# Designing a minibinder against a DUF5655 domain-containing protein

The target was a DUF5655 domain-containing protein from Paracoccaceae.

Target sequence: MKIADLRDEIVAAEAKAAFDVLVDGFAALAGFSVQAHEQGFLNSLRIRRGDDFCFAAIPNDEWVLAYIRRPELRRGQLTPESVMAAFPEARLNNKGEIILRIRDAATAARWLEMIRAVA

Starting binder: NRKEFVIKFLKFLKKYLIEVAGIPKKEAKEIFKDFLEDNISGAEDISDYDDEILIELLKDLLKKIKEYLKRKQ

Computed backbone of the complex, before any changes:
Amino acid sequence: MKIADLRDEIVAAEAKAAFDVLVDGFAALAGFSVQAHEQGFLNSLRIRRGDDFCFAAIPNDEWVLAYIRRPELRRGQLTPESVMAAFPEARLNNKGEIILRIRDAATAARWLEMIRAVA
Amino acid sequence: NRKEFVIKFLKFLKKYLIEVAGIPKKEAKEIFKDFLEDNISGAEDISDYDDEILIELLKDLLKKIKEYLKRKQ
């Protein structure tokens, strides 16, 4: 599965733009890799810091669901408190990961800037 | 294998909700996506879960679907 195939799952143009910002932004960070992963109905963008699967993004019709996964949280640089202060709609899921529905490129850029500051 | 069976069953269940129970496609997608957002660690491979975890996830999903259908009557 290619990254373009994930992009094509998105319907809203603003969310497609957000997806492109996330792909390009993560790929530009030193030591990061970005890969499309196929699971059938739950395809995802996997973002690794070295060998650690630290971030993810799931395409949806009108948003991109962004994750800060447990390996990244264990680094102690991003906390639920700090992330939710910057993004009031972010929340913890039942697995202790921070998730945010990103609907536009501006929000995606802010999400990446926060991550870049602690990369 | 059993993990491929679980994935196929989830796809079947979503199709059943739309085609037999008459739930609008958008609402069926939202039920599954909301459930997955809360209960799957990032984009973790469901095939890596052991059988007990998969069974509990399916039970929780069915409970959520039953609650939704009860509200719609």

Every structure and outcome here was predicted, with no experimental confirmation.

## Step 1: Asp38His and Ile46Gln

Asp38His with Ile46Gln was predicted to be roughly binding-neutral. In the binder's second helix, His38 traded a salt bridge with target Arg91 for packing on Asn93, keeping the backbone hydrogen bond to Asn94. In the following loop, Gln46 stayed against target Gln39 and added contacts with Phe41 and Leu42. Gains and losses may have cancelled, and the starting design remained the baseline.

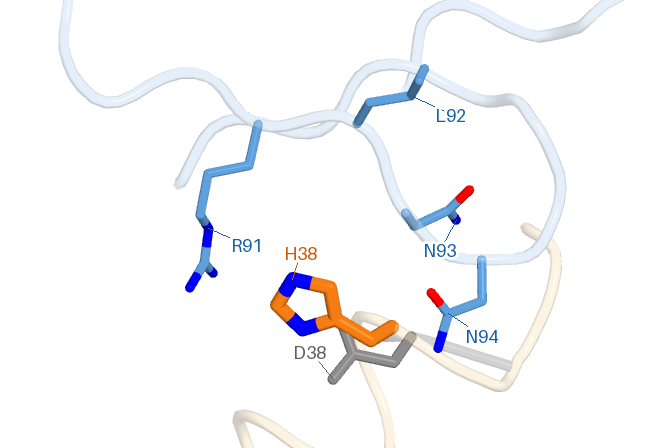
Asp38His near target Arg91, Leu92, Asn93 and Asn94, with the old side chain gray, the new one orange and target residues blue. The close-ups each come from a single predicted structure, whose polar contacts are dashed; the description keeps to bonds found in a majority of the models.

## Step 2: Ala43Gly

When we introduced Ala43Gly, we saw tighter predicted binding. This loop position kept its backbone hydrogen bond to target Arg46, while neighboring Gly42 gained one to target Arg69, although binder Asp45 lost a salt bridge. Removing the methyl group may have let the loop settle more comfortably. Gly43 entered the baseline.

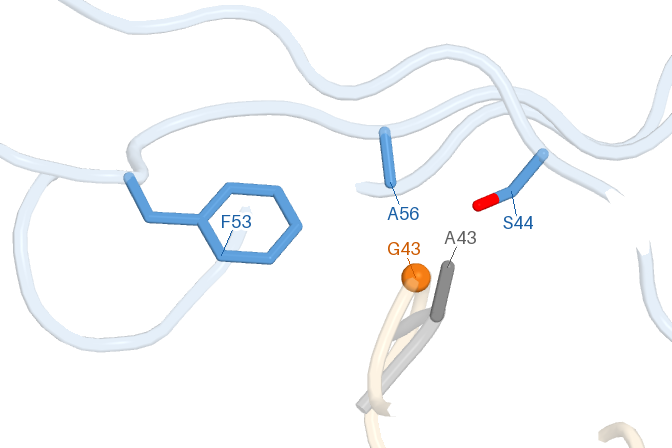
Ala43Gly near target Ser44, Phe53 and Ala56.

## Step 3: Asp34Trp and Ser41Tyr

The model suggested that Asp34Trp with Ser41Tyr left affinity far lower, with no reliable bound arrangement. Asp34, in helix 2, had formed a salt bridge with target Arg101, and loop residue Ser41 had hydrogen-bonded to target Glu97. Either bulky ring could have crowded a polar contact. Both were discarded.

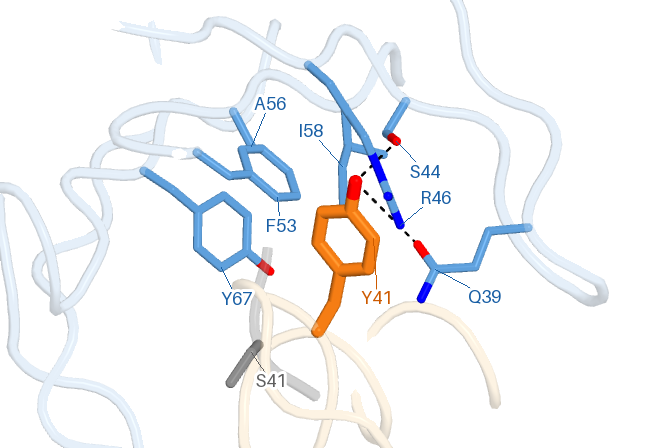
Ser41Tyr near target Gln39, Arg46, Phe53 and Tyr67.

## Step 4: Leu36Phe and Gly43Ile

In the Leu36Phe and Gly43Ile variant, the binder's predicted hold was much weaker, and its placement was uncertain. Leu36, in helix 2, had rested against target Phe41 and Leu42, where a ring might not fit. Branched isoleucine could equally have strained the loop at position 43. Neither was kept.

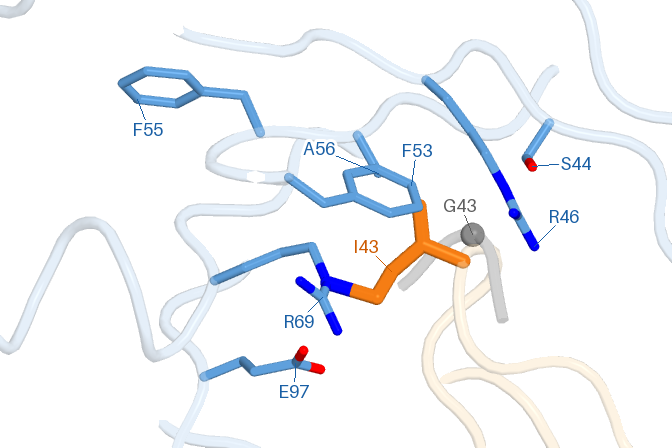
Gly43Ile near target Arg46, Phe53, Ala56 and Arg69.

## Step 5: Glu37Leu and Glu44Trp

Our calculations indicated that Glu37Leu with Glu44Trp strongly disfavored complex formation, yielding no trustworthy structure. From helix 2, Glu37 had bridged target Arg91 and Arg101 while packing on Leu65. Leucine could not pair with those charges, a plausible cause, though tryptophan also replaced a loop residue whose backbone had bonded to target Gln39. The baseline stood.

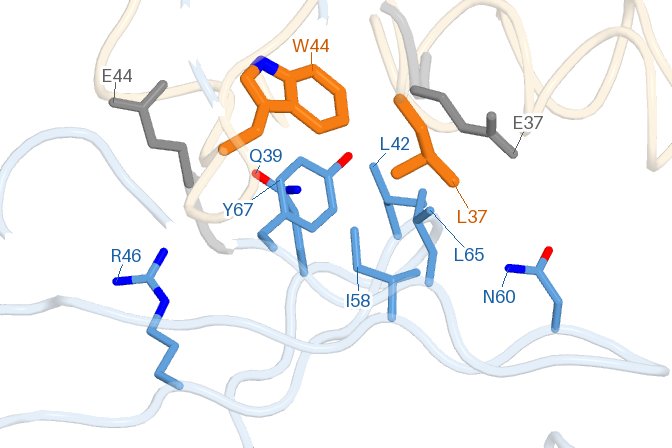
Glu37Leu and Glu44Trp near target Gln39, Arg46, Leu65 and Tyr67.

## Step 6: Asp38Ala

Asp38Ala was a predicted loss for binding. The backbone bond to target Asn94 survived, but target Arg91 lost its salt bridges with both this residue and binder Glu37. Unlike histidine in step 1, alanine seemed too small to offer packing in return. Asp38 stayed.

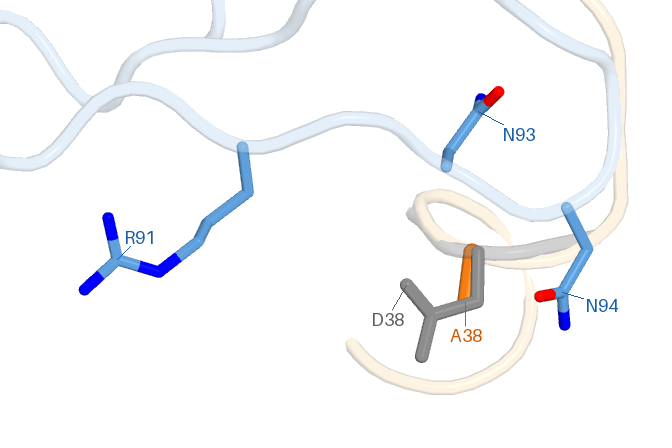
Asp38Ala near target Arg91, Asn93 and Asn94.

## Step 7: Ile7Leu, Leu10Met, Gly42Ser and Ile46Leu

Introducing Ile7Leu, Leu10Met, Gly42Ser and Ile46Leu gave far looser predicted binding and no dependable complex. Ile7 and Leu10 in helix 1, along with Ile46, had surrounded target Phe41, while the Gly42 backbone had bonded to target Arg69 and Glu97. Reshaped packing or a disturbed loop could have been responsible. All four were dropped.

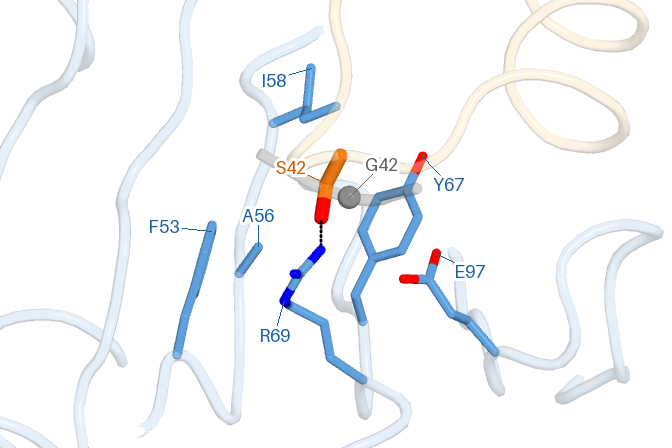
Gly42Ser near target Ala56, Tyr67, Arg69 and Glu97.

## Step 8: Glu37Met and Gly43Ser

The model suggested that Glu37Met with Gly43Ser lowered affinity sharply, leaving the binder's position unresolved. Methionine offered length but no charge for target Arg91 and Arg101. Serine restored a side chain where glycine had outperformed alanine, so either substitution could have contributed. The baseline was unchanged.

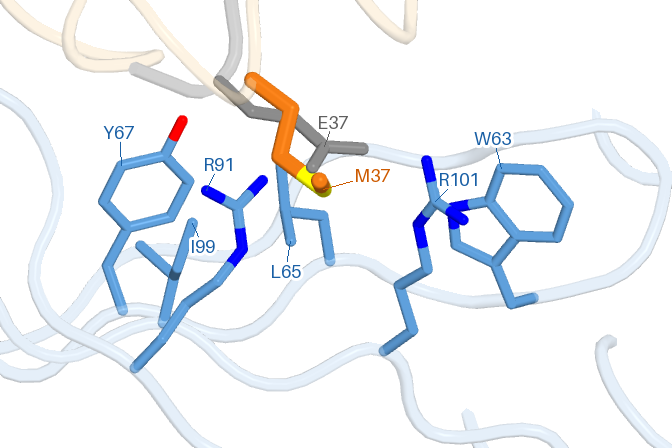
Glu37Met near target Leu65, Arg91, Ile99 and Arg101.

## Step 9: Asp38Met and Glu44Asp

In the Asp38Met and Glu44Asp variant, the modelled hold on the target was stronger. Met38 lay against target Arg91 and Asn93 and retained the backbone bond to Asn94, while binder Asp34 switched its salt bridge from Arg101 to Arg91. Asp44 gained a salt bridge with target Arg69. Packing apparently could replace charge at position 38, though the two substitutions' shares were not separated. Both joined the baseline.

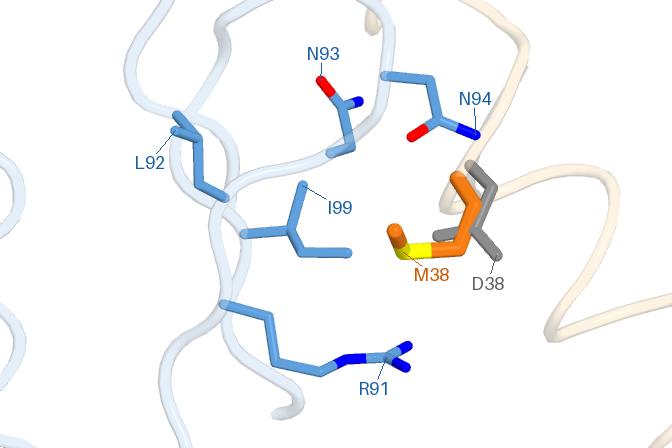
Asp38Met near target Arg91, Asn93, Asn94 and Ile99.

## Step 10: Lys3Tyr, Val6Tyr, Asn39His and Ile46Glu

Our calculations indicated that Lys3Tyr, Val6Tyr, Asn39His and Ile46Glu together disfavored complex formation. In helix 1, Tyr3 gained packing on target Gly40 and Phe41, but Tyr6 made no lasting contact. His39 preserved the hydrogen bond to target Asn94. Glu46 left target Phe41 for Gly40, and the binder loop lost two links to target Arg69. Those losses may have outweighed the new contacts, and the set was rejected.

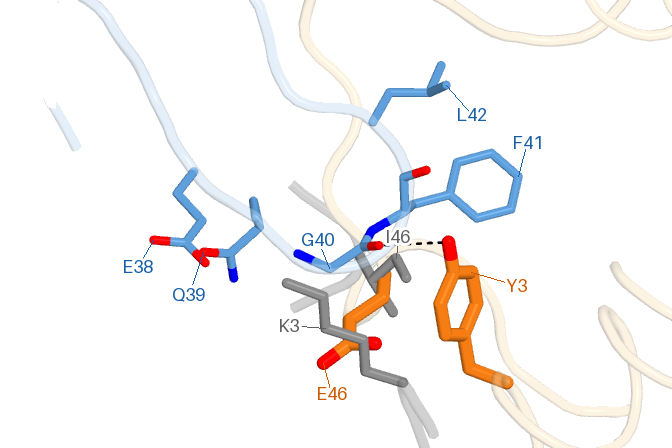
Lys3Tyr and Ile46Glu near target Gln39, Gly40, Phe41 and Leu42.

## Step 11: Glu37His and Asn39Asp

Glu37His with Asn39Asp was a large predicted loss for binding, with no credible docking. Histidine lacked the negative charge that had engaged target Arg91 and Arg101, while aspartate added charge where Asn39 had hydrogen-bonded to target Asn94. The former seemed the likelier cause, but was not isolated. Neither was retained.

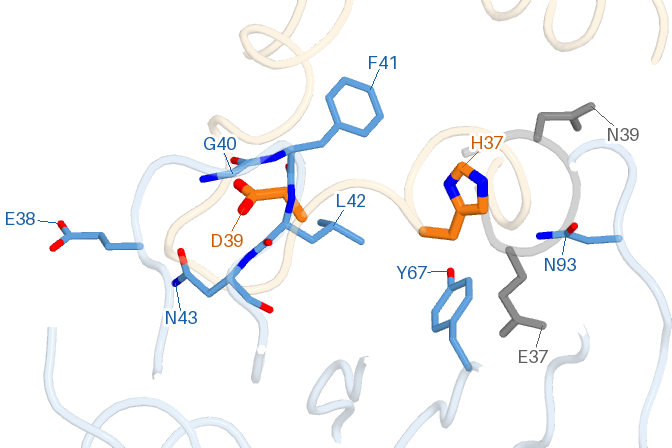
Glu37His and Asn39Asp, laid onto the earlier design's pose, near target Phe41, Leu42, Tyr67 and Asn93.

## Step 12: Glu37Asp and Met38Ala

When we introduced Glu37Asp and Met38Ala, predicted binding was much looser and the complex poorly defined. Aspartate kept the charge but may have been too short to reach both target arginines and pack on Leu65 and Ile99. Alanine also removed the side chain that had covered target Arg91 and Asn93, and had already fared worse in step 6. The baseline held.

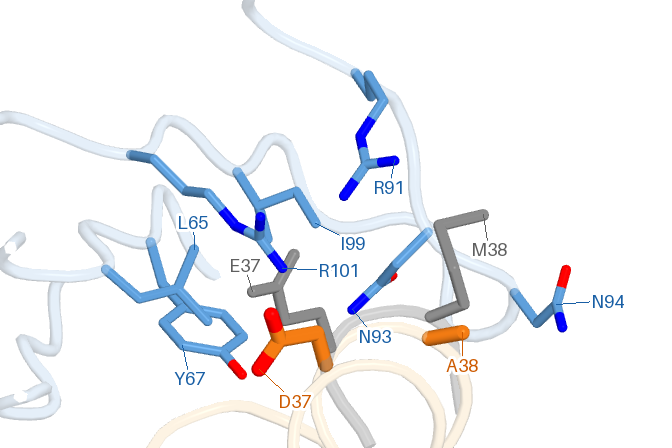
Glu37Asp and Met38Ala near target Leu65, Arg91, Asn93 and Arg101.

## Step 13: Lys11Arg

The model suggested that Lys11Arg left affinity higher than before. Neither residue at this helix 1 position touched the target consistently, and the only addition was binder Asp45 packing on target His37. The contacts did not readily explain the gain. Arg11 was carried forward.

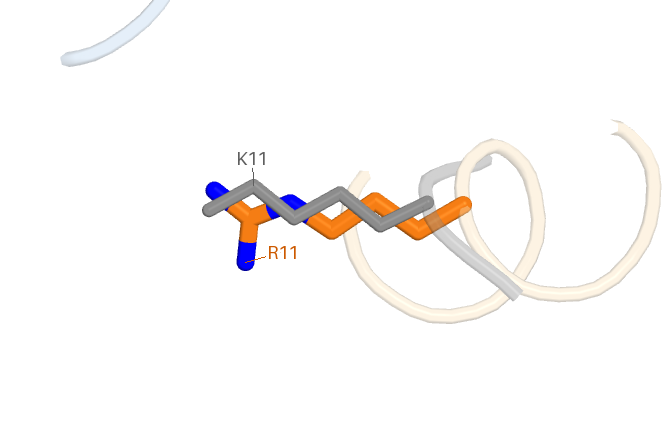
Lys11Arg, with no target residue close enough to be drawn.

## Step 14: Ile18Thr, Gly42Pro, Ile46Phe and Leu62Gln

In the variant with Ile18Thr, Gly42Pro, Ile46Phe and Leu62Gln, the predicted hold was stronger. Pro42 exchanged backbone bonds to target Arg69 and Glu97 for one to Arg46, and nestled against Ala56, Ile58 and Tyr67. Phe46 packed on target Gln39 and Phe41, and binder Arg11 and Phe32 also reached Phe41. Thr18 in helix 1 and Gln62 in helix 3 made no persistent target contact.

The added nonpolar packing plausibly outweighed lost polar links, including the Asp44 salt bridge with target Arg69, though no single substitution could be credited. All four entered the baseline.

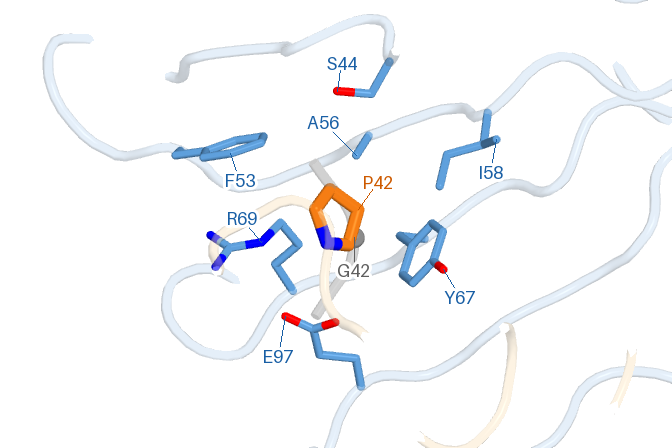
Gly42Pro near target Phe53, Ala56, Ile58 and Tyr67.

## Step 15: Asp34Ser

Our calculations indicated that Asp34Ser was about neutral toward complex formation. Serine replaced a salt bridge to target Arg91 with a hydrogen bond to Arg101, and binder Glu37 also lost its bridge to Arg91. A small polar group appeared to be enough here, but Asp34 stayed.

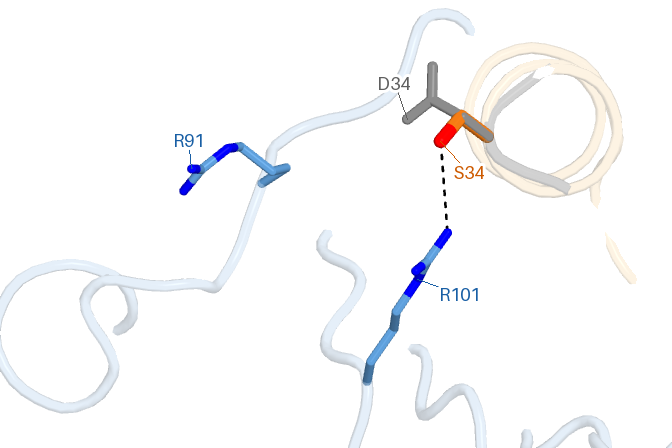
Asp34Ser near target Arg91 and Arg101.

## Step 16: Leu36Asp

Leu36Asp was a severe predicted loss for binding, and the binder could not be placed reliably. Leucine had packed against target Phe41 and Leu42. Aspartate would have put a charge against these nonpolar side chains, probably at a high cost in lost hydration. Leu36 was kept.

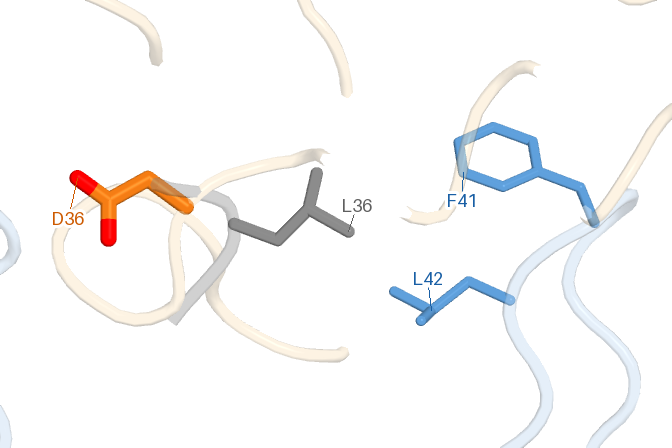
Leu36Asp near target Phe41 and Leu42.

## Step 17: Lys14Arg and Lys33Asp

Introducing Lys14Arg and Lys33Asp left predicted binding about steady. Arg14, in helix 1, only grazed target Phe41. Despite its reversed charge, Asp33 in helix 2 still hydrogen-bonded to target Asn60 and packed on Trp63, although binder Lys29 and Glu30 lost their salt bridges. Positive charge at position 33 seemed dispensable. The baseline was retained.

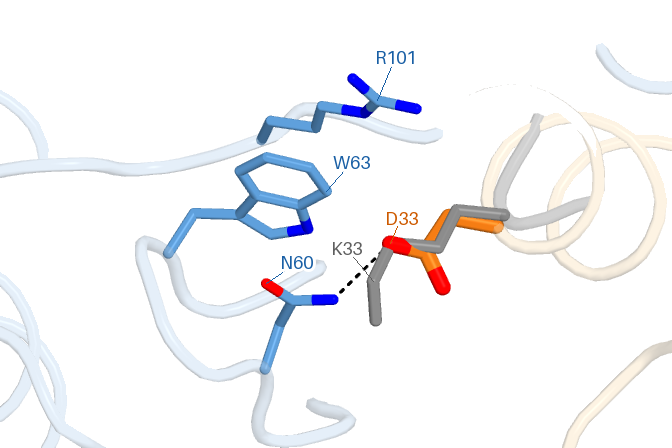
Lys33Asp near target Asn60, Trp63 and Arg101.

## The final design

The step 14 design was the best overall, with a confidently modelled interface and far better predicted binding than the start. It carried Lys11Arg, Ile18Thr, Asp38Met, Gly42Pro, Ala43Gly, Glu44Asp, Ile46Phe and Leu62Gln.

Final binder: NRKEFVIKFLRFLKKYLTEVAGIPKKEAKEIFKDFLEMNISPGDDFSDYDDEILIELLKDLQKKIKEYLKRKQ

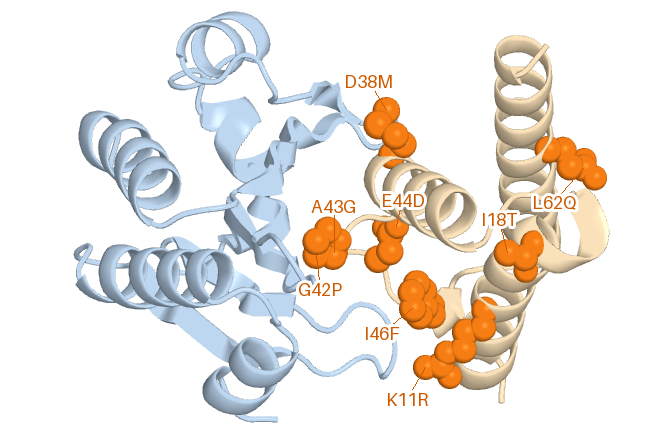
The whole final complex, with the target pale blue, the binder pale orange and side chains that differ from the start as orange spheres.

## What this target wants from a binder

The predictions favored a largely nonpolar cradle for target Phe41, built from binder Ile7, Leu10, Phe32, Leu36 and Phe46, with Arg11 alongside. Leu36 also covered target Leu42, and placing aspartate there was strongly disfavored.

They also favored glutamate at binder position 37, with the length and charge to bridge target Arg91 and Arg101. Every replacement fared far worse, though each came with a second substitution. Position 38 did best with methionine against target Arg91 and Asn93, its backbone bonded to Asn94, and poorly with alanine.

In the binder loop, the favored combination was Pro42 against target Ala56, Ile58 and Tyr67, followed by glycine at 43, with Ser41 bonding to target Glu97. Positions 33 and 34 tolerated small polar alternatives. The predictions argued for avoiding charge at 36, a shorter or uncharged residue at 37 and side chains at 43, and, less certainly, large rings at 34, 36, 41 and 44.